Fitting a nanobody to a Pseudomonas NTF2 fold immunity protein

An isoleucine juts from a helix of this NTF2 fold immunity protein from Pseudomonas, offering a greasy foothold beside a run of acidic residues. The starting nanobody closed around it. All structures and effects described here came from computation, not from experiment.

Target: MSDALTVLKDFMTEMNEWENEYYDLLMKHIECGEDTELIDDQYIEKLKTILERHVLNVGKNYRKLISLNSGSPTTYNFERDVIKPIESTPKQITSLHQQSVGFKNEFKITLKKLEATWKISNRQLLDENDKWYPASI

Starting nanobody, numbered sequentially along the chain: EVQLVESGGGQVETGGSLRLSCQASGSLSSFRRLAWFRQRPGKEREFVATIAASGDNTTYGSSVKGRFTISRDNAKSTVYLQMNSLKPEDTAVYYCYALDLKGNSWGQGTQVTVSS

Here is the predicted structure of the unmutated complex.
């Protein structure tokens, strides 16, 4: 498994755990009529750690720190989803990410090598007209 | 005591769209969370979507993620559920929910029926 694919796998795994945990806690507090502000603060900090490790802070890549967009099934799951590398250079790898459940969205995820470190640089979503549009992480 | 009144339900064909509205008797900015739940025939009430007071923090249930969008308009004291690509499985009574520091409130519900 290439170093870039390892970074993508680690990112997807950490995001899957983050999203499952946040979703479950949020649902429990909503169902019990309990405050959610502290949960949001906690999960902003956890998410920040994941993004700083794996994602370049460019464009709208860090917008999720504001939105905390989440749900079930989770957005990323390396074991569940299909990952297909489609373009590769020594400093840039692009993979297709195809969700196997839910809406079965299809993304392109691009990683760039900076010095010795691979990080996600951007994501694109395939729309219903088969056109690729920028997507936040 | 906050009152929540849903509207916009009705009958629509598979693949169609509806927009539900929920009018609150108070300012939406005083609520920590606003949400939509639904109860399908013969099933327990289930979570659909939630939005935080900030308006940016949204979370969606598994059966609706990617098809439904929750939003809010604080000036109109209204929360919305835009429902696209509707399926017969979306047939349910949809309930508005609001949470503040003192507890939660539920609306009376609005019926959505999706025909095949």
């Amino acid at each position: 498994m290439s170093d870039a694919l390892t970074v993508l796998k680690d990112f997807m795994t950490e995001m899957n755990e983050w999203e499952n945990e946040y979703y479950d806690l949020l649902m429990k507090h909503i169902e019990c009529g309990e405050d959610t502000e502290l949960i949001d603060d906690q999960y902003i900090e956890k998410l920040k750690t994941i993004l700083e490790r794996h994602v370049l802070n460019v464009g709208k890549n860090y917008r999720k720190l504001i939105s905390l967009n989440s749900g079930s099934p989770t957005t990323y799951n390396f074991e569940r989803d299909v990952i297909k590398p489609i373009e590769s250079t020594p400093k840039q790898i692009t993979s297709l990410h195809q969700q196997s459940v839910g809406f079965k969205n299809e993304f392109k995820i691009t990683l760039k090598k900076l010095e010795a470190t691979w990080k996600i640089s951007n994501r694109q979503l395939l729309d219903e007209n088969d056109k690729w549009y920028p997507a936040s992480i | 005591e906050v009152q929540l009144v849903e509207s916009g339900g009705g009958q629509v064909e598979t693949g169609g769209s509806l927009r539900l509205s929920c009018q609150a008797s108070g300012s939406l900015s005083s609520f920590r969370r606003l949400a939509w739940f639904r109860q399908r025939p013969g099933k327990e009430r289930e979570f659909v979507a939630t939005i935080a007071a900030s308006g940016d923090n949204t979370t969606y249930g598994s059966s609706v993620k990617g098809r439904f969008t929750i939003s809010r308009d604080n000036a109109k004291s209204t929360v919305y559920l835009q429902m696209n690509s509707l399926k017969p499985e979306d047939t349910a009574v949809y309930y508005c929910y609001a949470l503040d520091l003192k507890g939660n409130s539920w609306g009376q519900g609005t019926q959505v029926t999706v025909s095949s």

The binder's Phe37, Thr50 and Tyr97 surrounded that isoleucine, Ile30. Its Arg32 and Arg33 formed salt bridges with the acidic run, while Thr58, Tyr60 and Ser62 hydrogen-bonded backbone to backbone with the target's Ser67 to Ser72 stretch. Each step mutated the best design so far, called the reference.

Step 1 combined D56I and L101Y. The binder's Asp56 rested on target Ile66, and Leu101 grazed target Asp35. This variant was predicted to bind less tightly than the reference and was dropped. It had no reliable pose from which to read a cause.

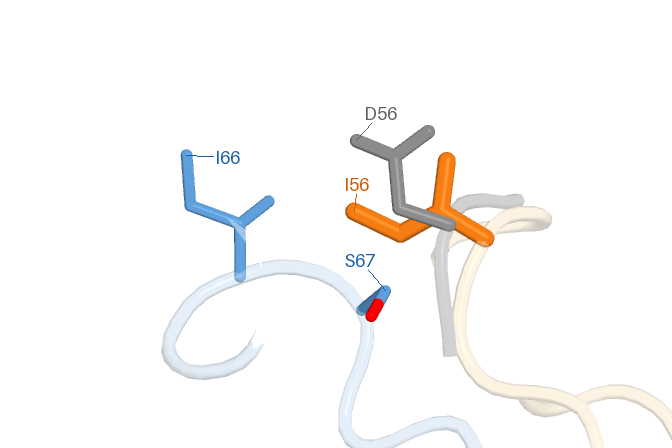
D56I near target Ile66 and Ser67, with the old side chain gray, the new one orange and target residues blue. These views use one predicted model apiece and draw its polar contacts as dashes; the text counts only contacts that most of the models share.

Step 2 paired S54T with N104R. Binder Ser54 had no steady contact, while Asn104 in CDR3 brushed target Ile30 and Gly33. There was reason to expect stronger binding, and both mutations were kept. Thr54 stayed uninvolved, but Arg104 lay against target Gly33 and hydrogen-bonded to the backbone of Glu31. Arginine's longer reach plausibly helped, though it was not tested alone.

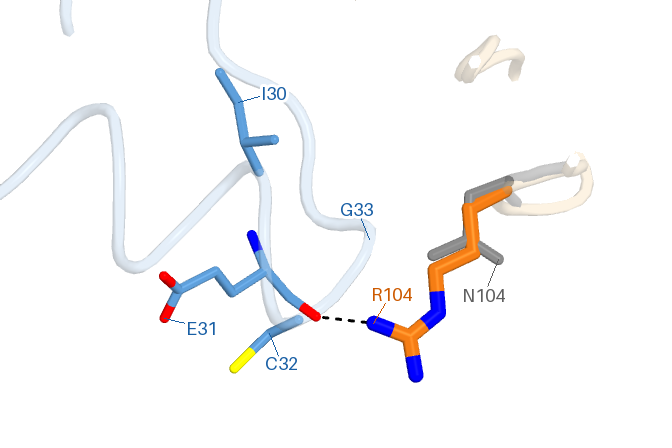
N104R beside target Ile30, Glu31, Cys32 and Gly33.

Step 3 tried N57Y and L101K. Binder Asn57 in CDR2 hydrogen-bonded to target Tyr22 and Asp40 and touched Ser67 and Leu68, while binder Leu101 now had no regular partner. The predicted effect on binding was strongly negative, so the reference stood. The variant could not be placed confidently, leaving the reason open.

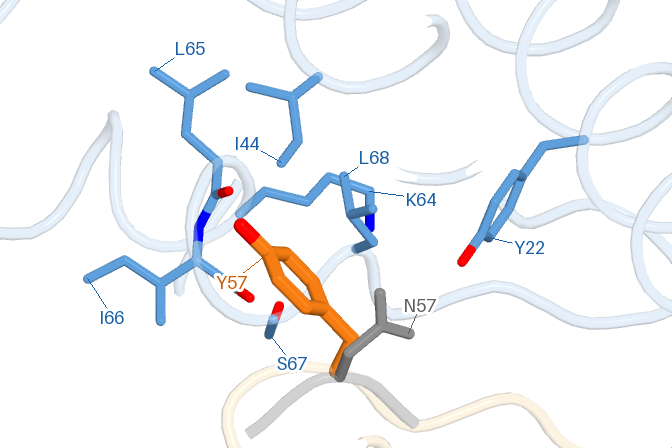
N57Y, laid onto the reference pose, near target Tyr22, Ile44 and Leu68.

Step 4 made R33K and L99Y. Binder Arg33 formed a salt bridge with target Asp40, hydrogen-bonded to Tyr22 and Thr36, and leaned on Leu26. Binder Leu99 touched target Gly33. The variant's modelled binding fell far short of the reference, with no dependable pose. Lysine may have been unable to reproduce arginine's fan of hydrogen bonds, or tyrosine may have been too bulky.

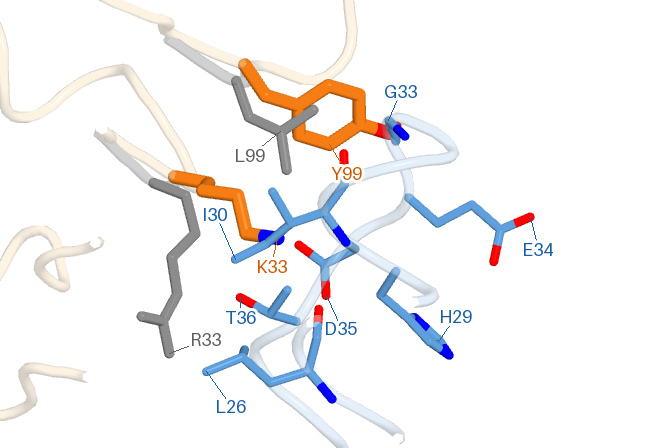
R33K and L99Y, laid onto the reference pose, near target Leu26, Gly33 and Thr36.

Step 5 joined N57Y to R104Q, changing the binder residues that bonded to target Tyr22 and Asp40 and to the Glu31 backbone. Against the reference, the prediction was far weaker binding. No trustworthy pose emerged to show which mutation mattered.

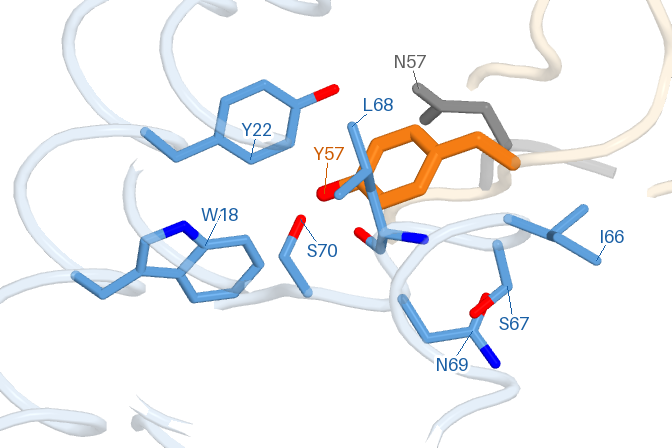
N57Y, laid onto the reference pose, near target Trp18, Tyr22 and Ser67.

Step 6 introduced R32N and L99I. Binder Arg32 formed salt bridges with target Asp35 and Glu37, and Leu99 sat against target Gly33. This variant was computed to bind less tightly and was set aside. Asn32 hydrogen-bonded to target Asp35 and Thr36, and Ile99 reached target Ile30 as well as Gly33. These contacts probably did not repay the loss of a positive charge facing an acidic patch.

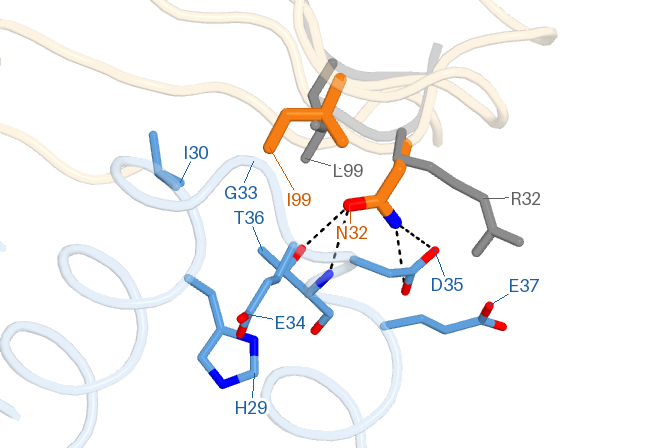
R32N and L99I near target Ile30, Gly33, Asp35, Thr36 and Glu37.

Step 7 combined N57Y with K102G. Binder Asn57 held target Tyr22 and Asp40, while binder Lys102 made no lasting contact. The pair was expected to make binding much weaker. Without a settled pose, the contacts could not explain why.

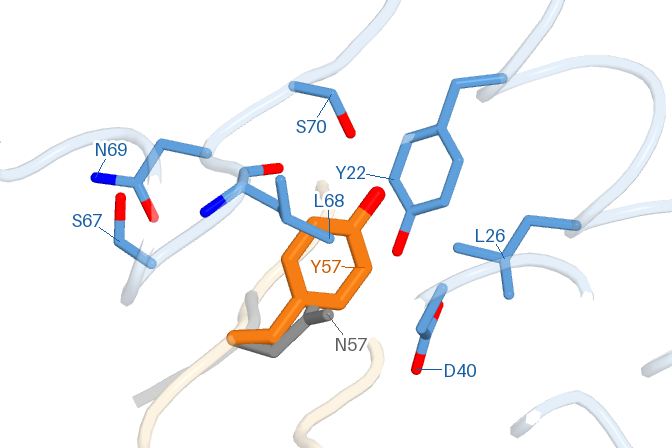
N57Y, laid onto the reference pose, near target Tyr22, Leu26 and Asp40.

Step 8 changed neighbours in CDR3 with G103P and R104V. Gly103 skimmed target Gly33, and Arg104 bonded to the target's Glu31 backbone. The computed effect was strongly negative, and the pose was uncertain. Proline may have strained the loop, and valine's side chain could not have supplied arginine's hydrogen bond.

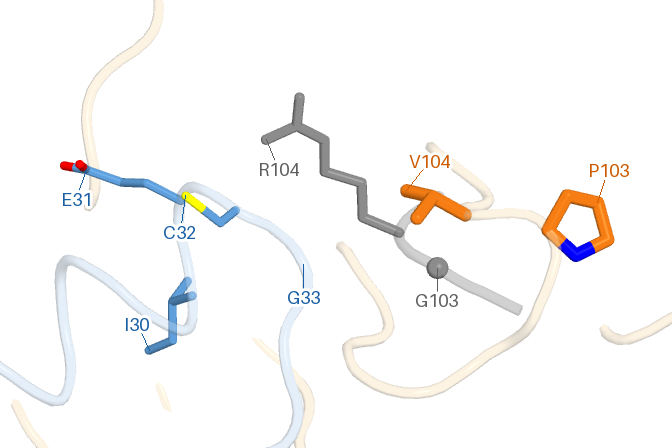
G103P and R104V beside target Ile30 through Gly33.

Step 9 made R32Y and N57Y. The binder's arginine had paired with target Asp35 and Glu37, and its asparagine with target Tyr22 and Asp40. In predicted binding, the variant greatly underperformed the reference. No clear pose formed, though losing the salt bridges may have contributed, as in step 6.

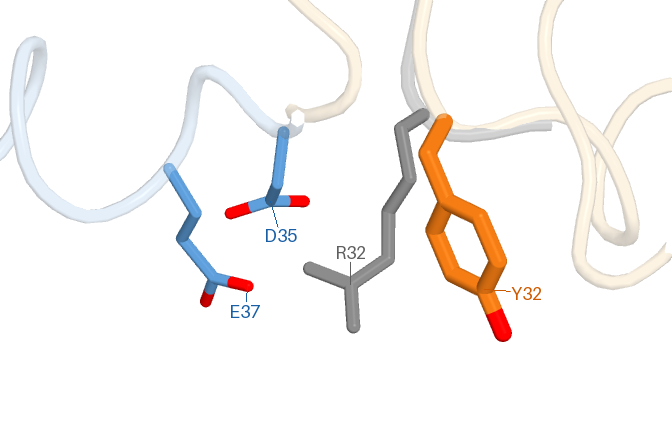
R32Y, laid onto the reference pose, near target Asp35 and Glu37.

Step 10 paired N57Y with R104A, replacing the binder's hydrogen-bond partners for target Tyr22, Asp40 and Glu31. Compared with the reference, modelled binding was far weaker. Its placement was unreliable, so the two effects could not be untangled.

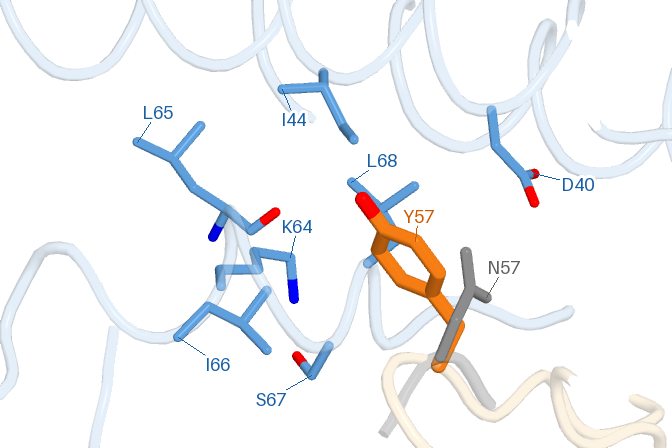
N57Y, laid onto the reference pose, near target Asp40, Ile44 and Ile66.

Step 11 combined G55K with N57Y. Binder Gly55 had no steady contact, and Asn57 bonded to target Tyr22 and Asp40. This variant was predicted to bind far more tightly and became the reference. Tyr57 settled against target Asp40, Ile44, Ile66, Ser67 and Leu68, a partly hydrophobic patch suited to an aromatic ring. Lys55 found no stable partner, and binder Phe47 lost contact with target Tyr23.

Every earlier pairing of N57Y had fared badly, so the ring alone was no explanation. Replacing a flexible glycine may have shaped CDR2 to accommodate it, or the earlier companion mutations may have been costly themselves.

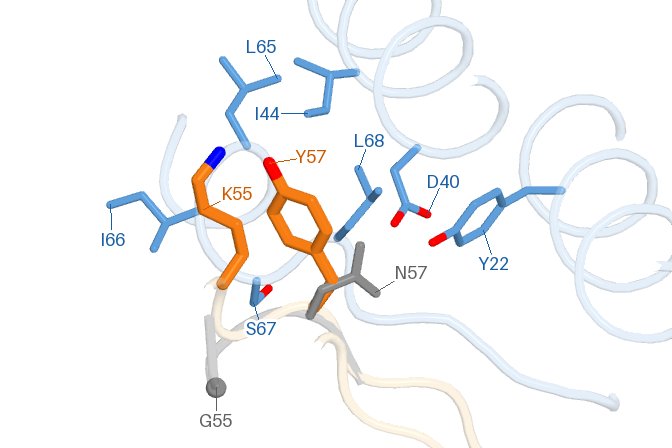
G55K and N57Y with target Asp40, Ile44, Ile66, Ser67 and Leu68.

Step 12 tried Y57N and R104V. Binder Tyr57 covered the patch around target Ile44, and Arg104 held the target's Glu31 backbone. There was reason to expect much weaker binding, and the reference stayed. Asn57 contacted only target Asp40 and Leu68, while Val104 scarcely reached target Gly33. Binder Lys55 gained a salt bridge to target Asp41, but Arg33 traded target Tyr22 and Leu26 for Ile30. Thinner contact at both mutated positions probably drove the loss.

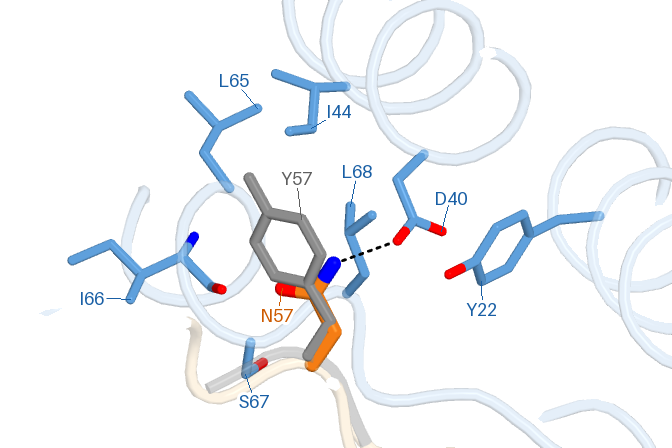
Y57N near target Asp40, Ile44, Ile66 and Leu68.

Step 13 made T59I and R104Y. Binder Thr59 nestled against target Tyr23 and Leu26 and hydrogen-bonded to Ser70, while Arg104 engaged target Glu31 and Gly33. The predicted effect was strongly negative, with no convincing pose. Isoleucine lacks threonine's hydroxyl and tyrosine lacks arginine's flexibility and charge, so either could have been responsible.

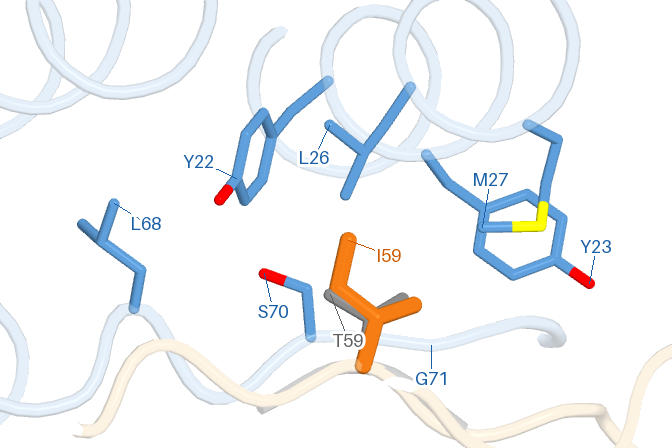
T59I near target Tyr23, Leu26 and Ser70.

Step 14 brought Y57F and T58I. Binder Tyr57 lay on the target's Ile44 patch, and Thr58 hydrogen-bonded to target Asn69 and the backbones of Ser67 and Ser70. The variant's modelled binding roughly paralleled the reference, which was retained. Phe57 touched the same residues as tyrosine, and Ile58 kept the backbone bonds. The Asn69 bond disappeared, as did binder Arg33's bond to target Thr36. Apparently neither of the removed hydroxyls was essential.

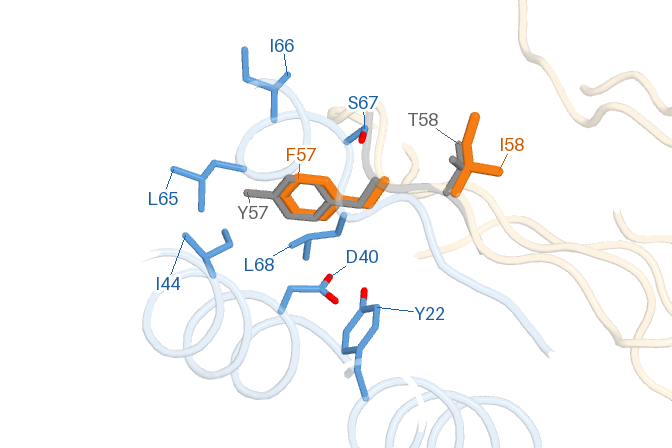
Y57F and T58I near target Asp40, Ile44, Ser67 and Leu68.

Step 15 combined F31L in CDR1 with D100R in CDR3, at binder positions with no steady target contact. Against the reference, the prediction was stronger binding, and both were kept. Neither new residue made a lasting contact either. Nearby, binder Leu99 gained target Asp35, while Arg33 gained target Ile30 and lost its bond to Tyr22. A shift in the loops, or more positive charge near an acidic surface, might have helped, but the contacts did not settle it.

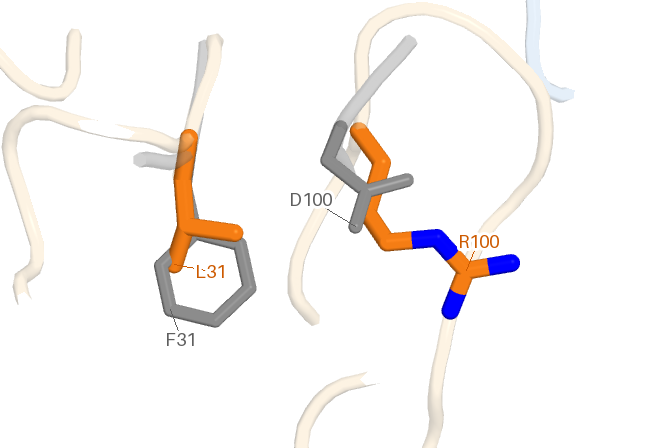
F31L and D100R, with no target residue close enough to be drawn.

That design was the best overall, carrying F31L, S54T, G55K, N57Y, D100R and N104R. It was predicted to bind far better than the start, through a confidently modelled interface.

Final nanobody: EVQLVESGGGQVETGGSLRLSCQASGSLSSLRRLAWFRQRPGKEREFVATIAATKDYTTYGSSVKGRFTISRDNAKSTVYLQMNSLKPEDTAVYYCYALRLKGRSWGQGTQVTVSS

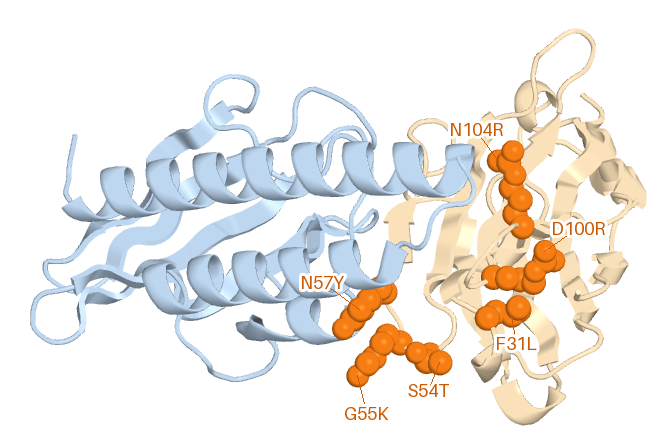
The final complex, with the target pale blue, the binder pale orange and side chains that differ from the start as orange spheres.

The predictions favored a binder with arginines at 32 and 33, facing target Asp35, Glu37 and Asp40, and another at 104, reaching the target's Glu31 backbone. They favored an aromatic ring at binder position 57, tyrosine or phenylalanine, against target Ile44, Ile66 and Leu68, though only in designs that also carried Lys55. Binder position 58 seemed to work through its backbone and tolerated isoleucine, while the small, polar threonine at 59 was best left in place. The binder's Phe37, Thr50 and Tyr97 enclosed target Ile30 in the final design too, but were never varied.

The changes to avoid, by these predictions, were replacing those arginines, even with lysine at 33, and putting proline at 103. Because mutations always came in pairs, each of these preferences remained an inference, and positions without direct contacts, such as the binder's 31, 55 and 100, deserved attention as well.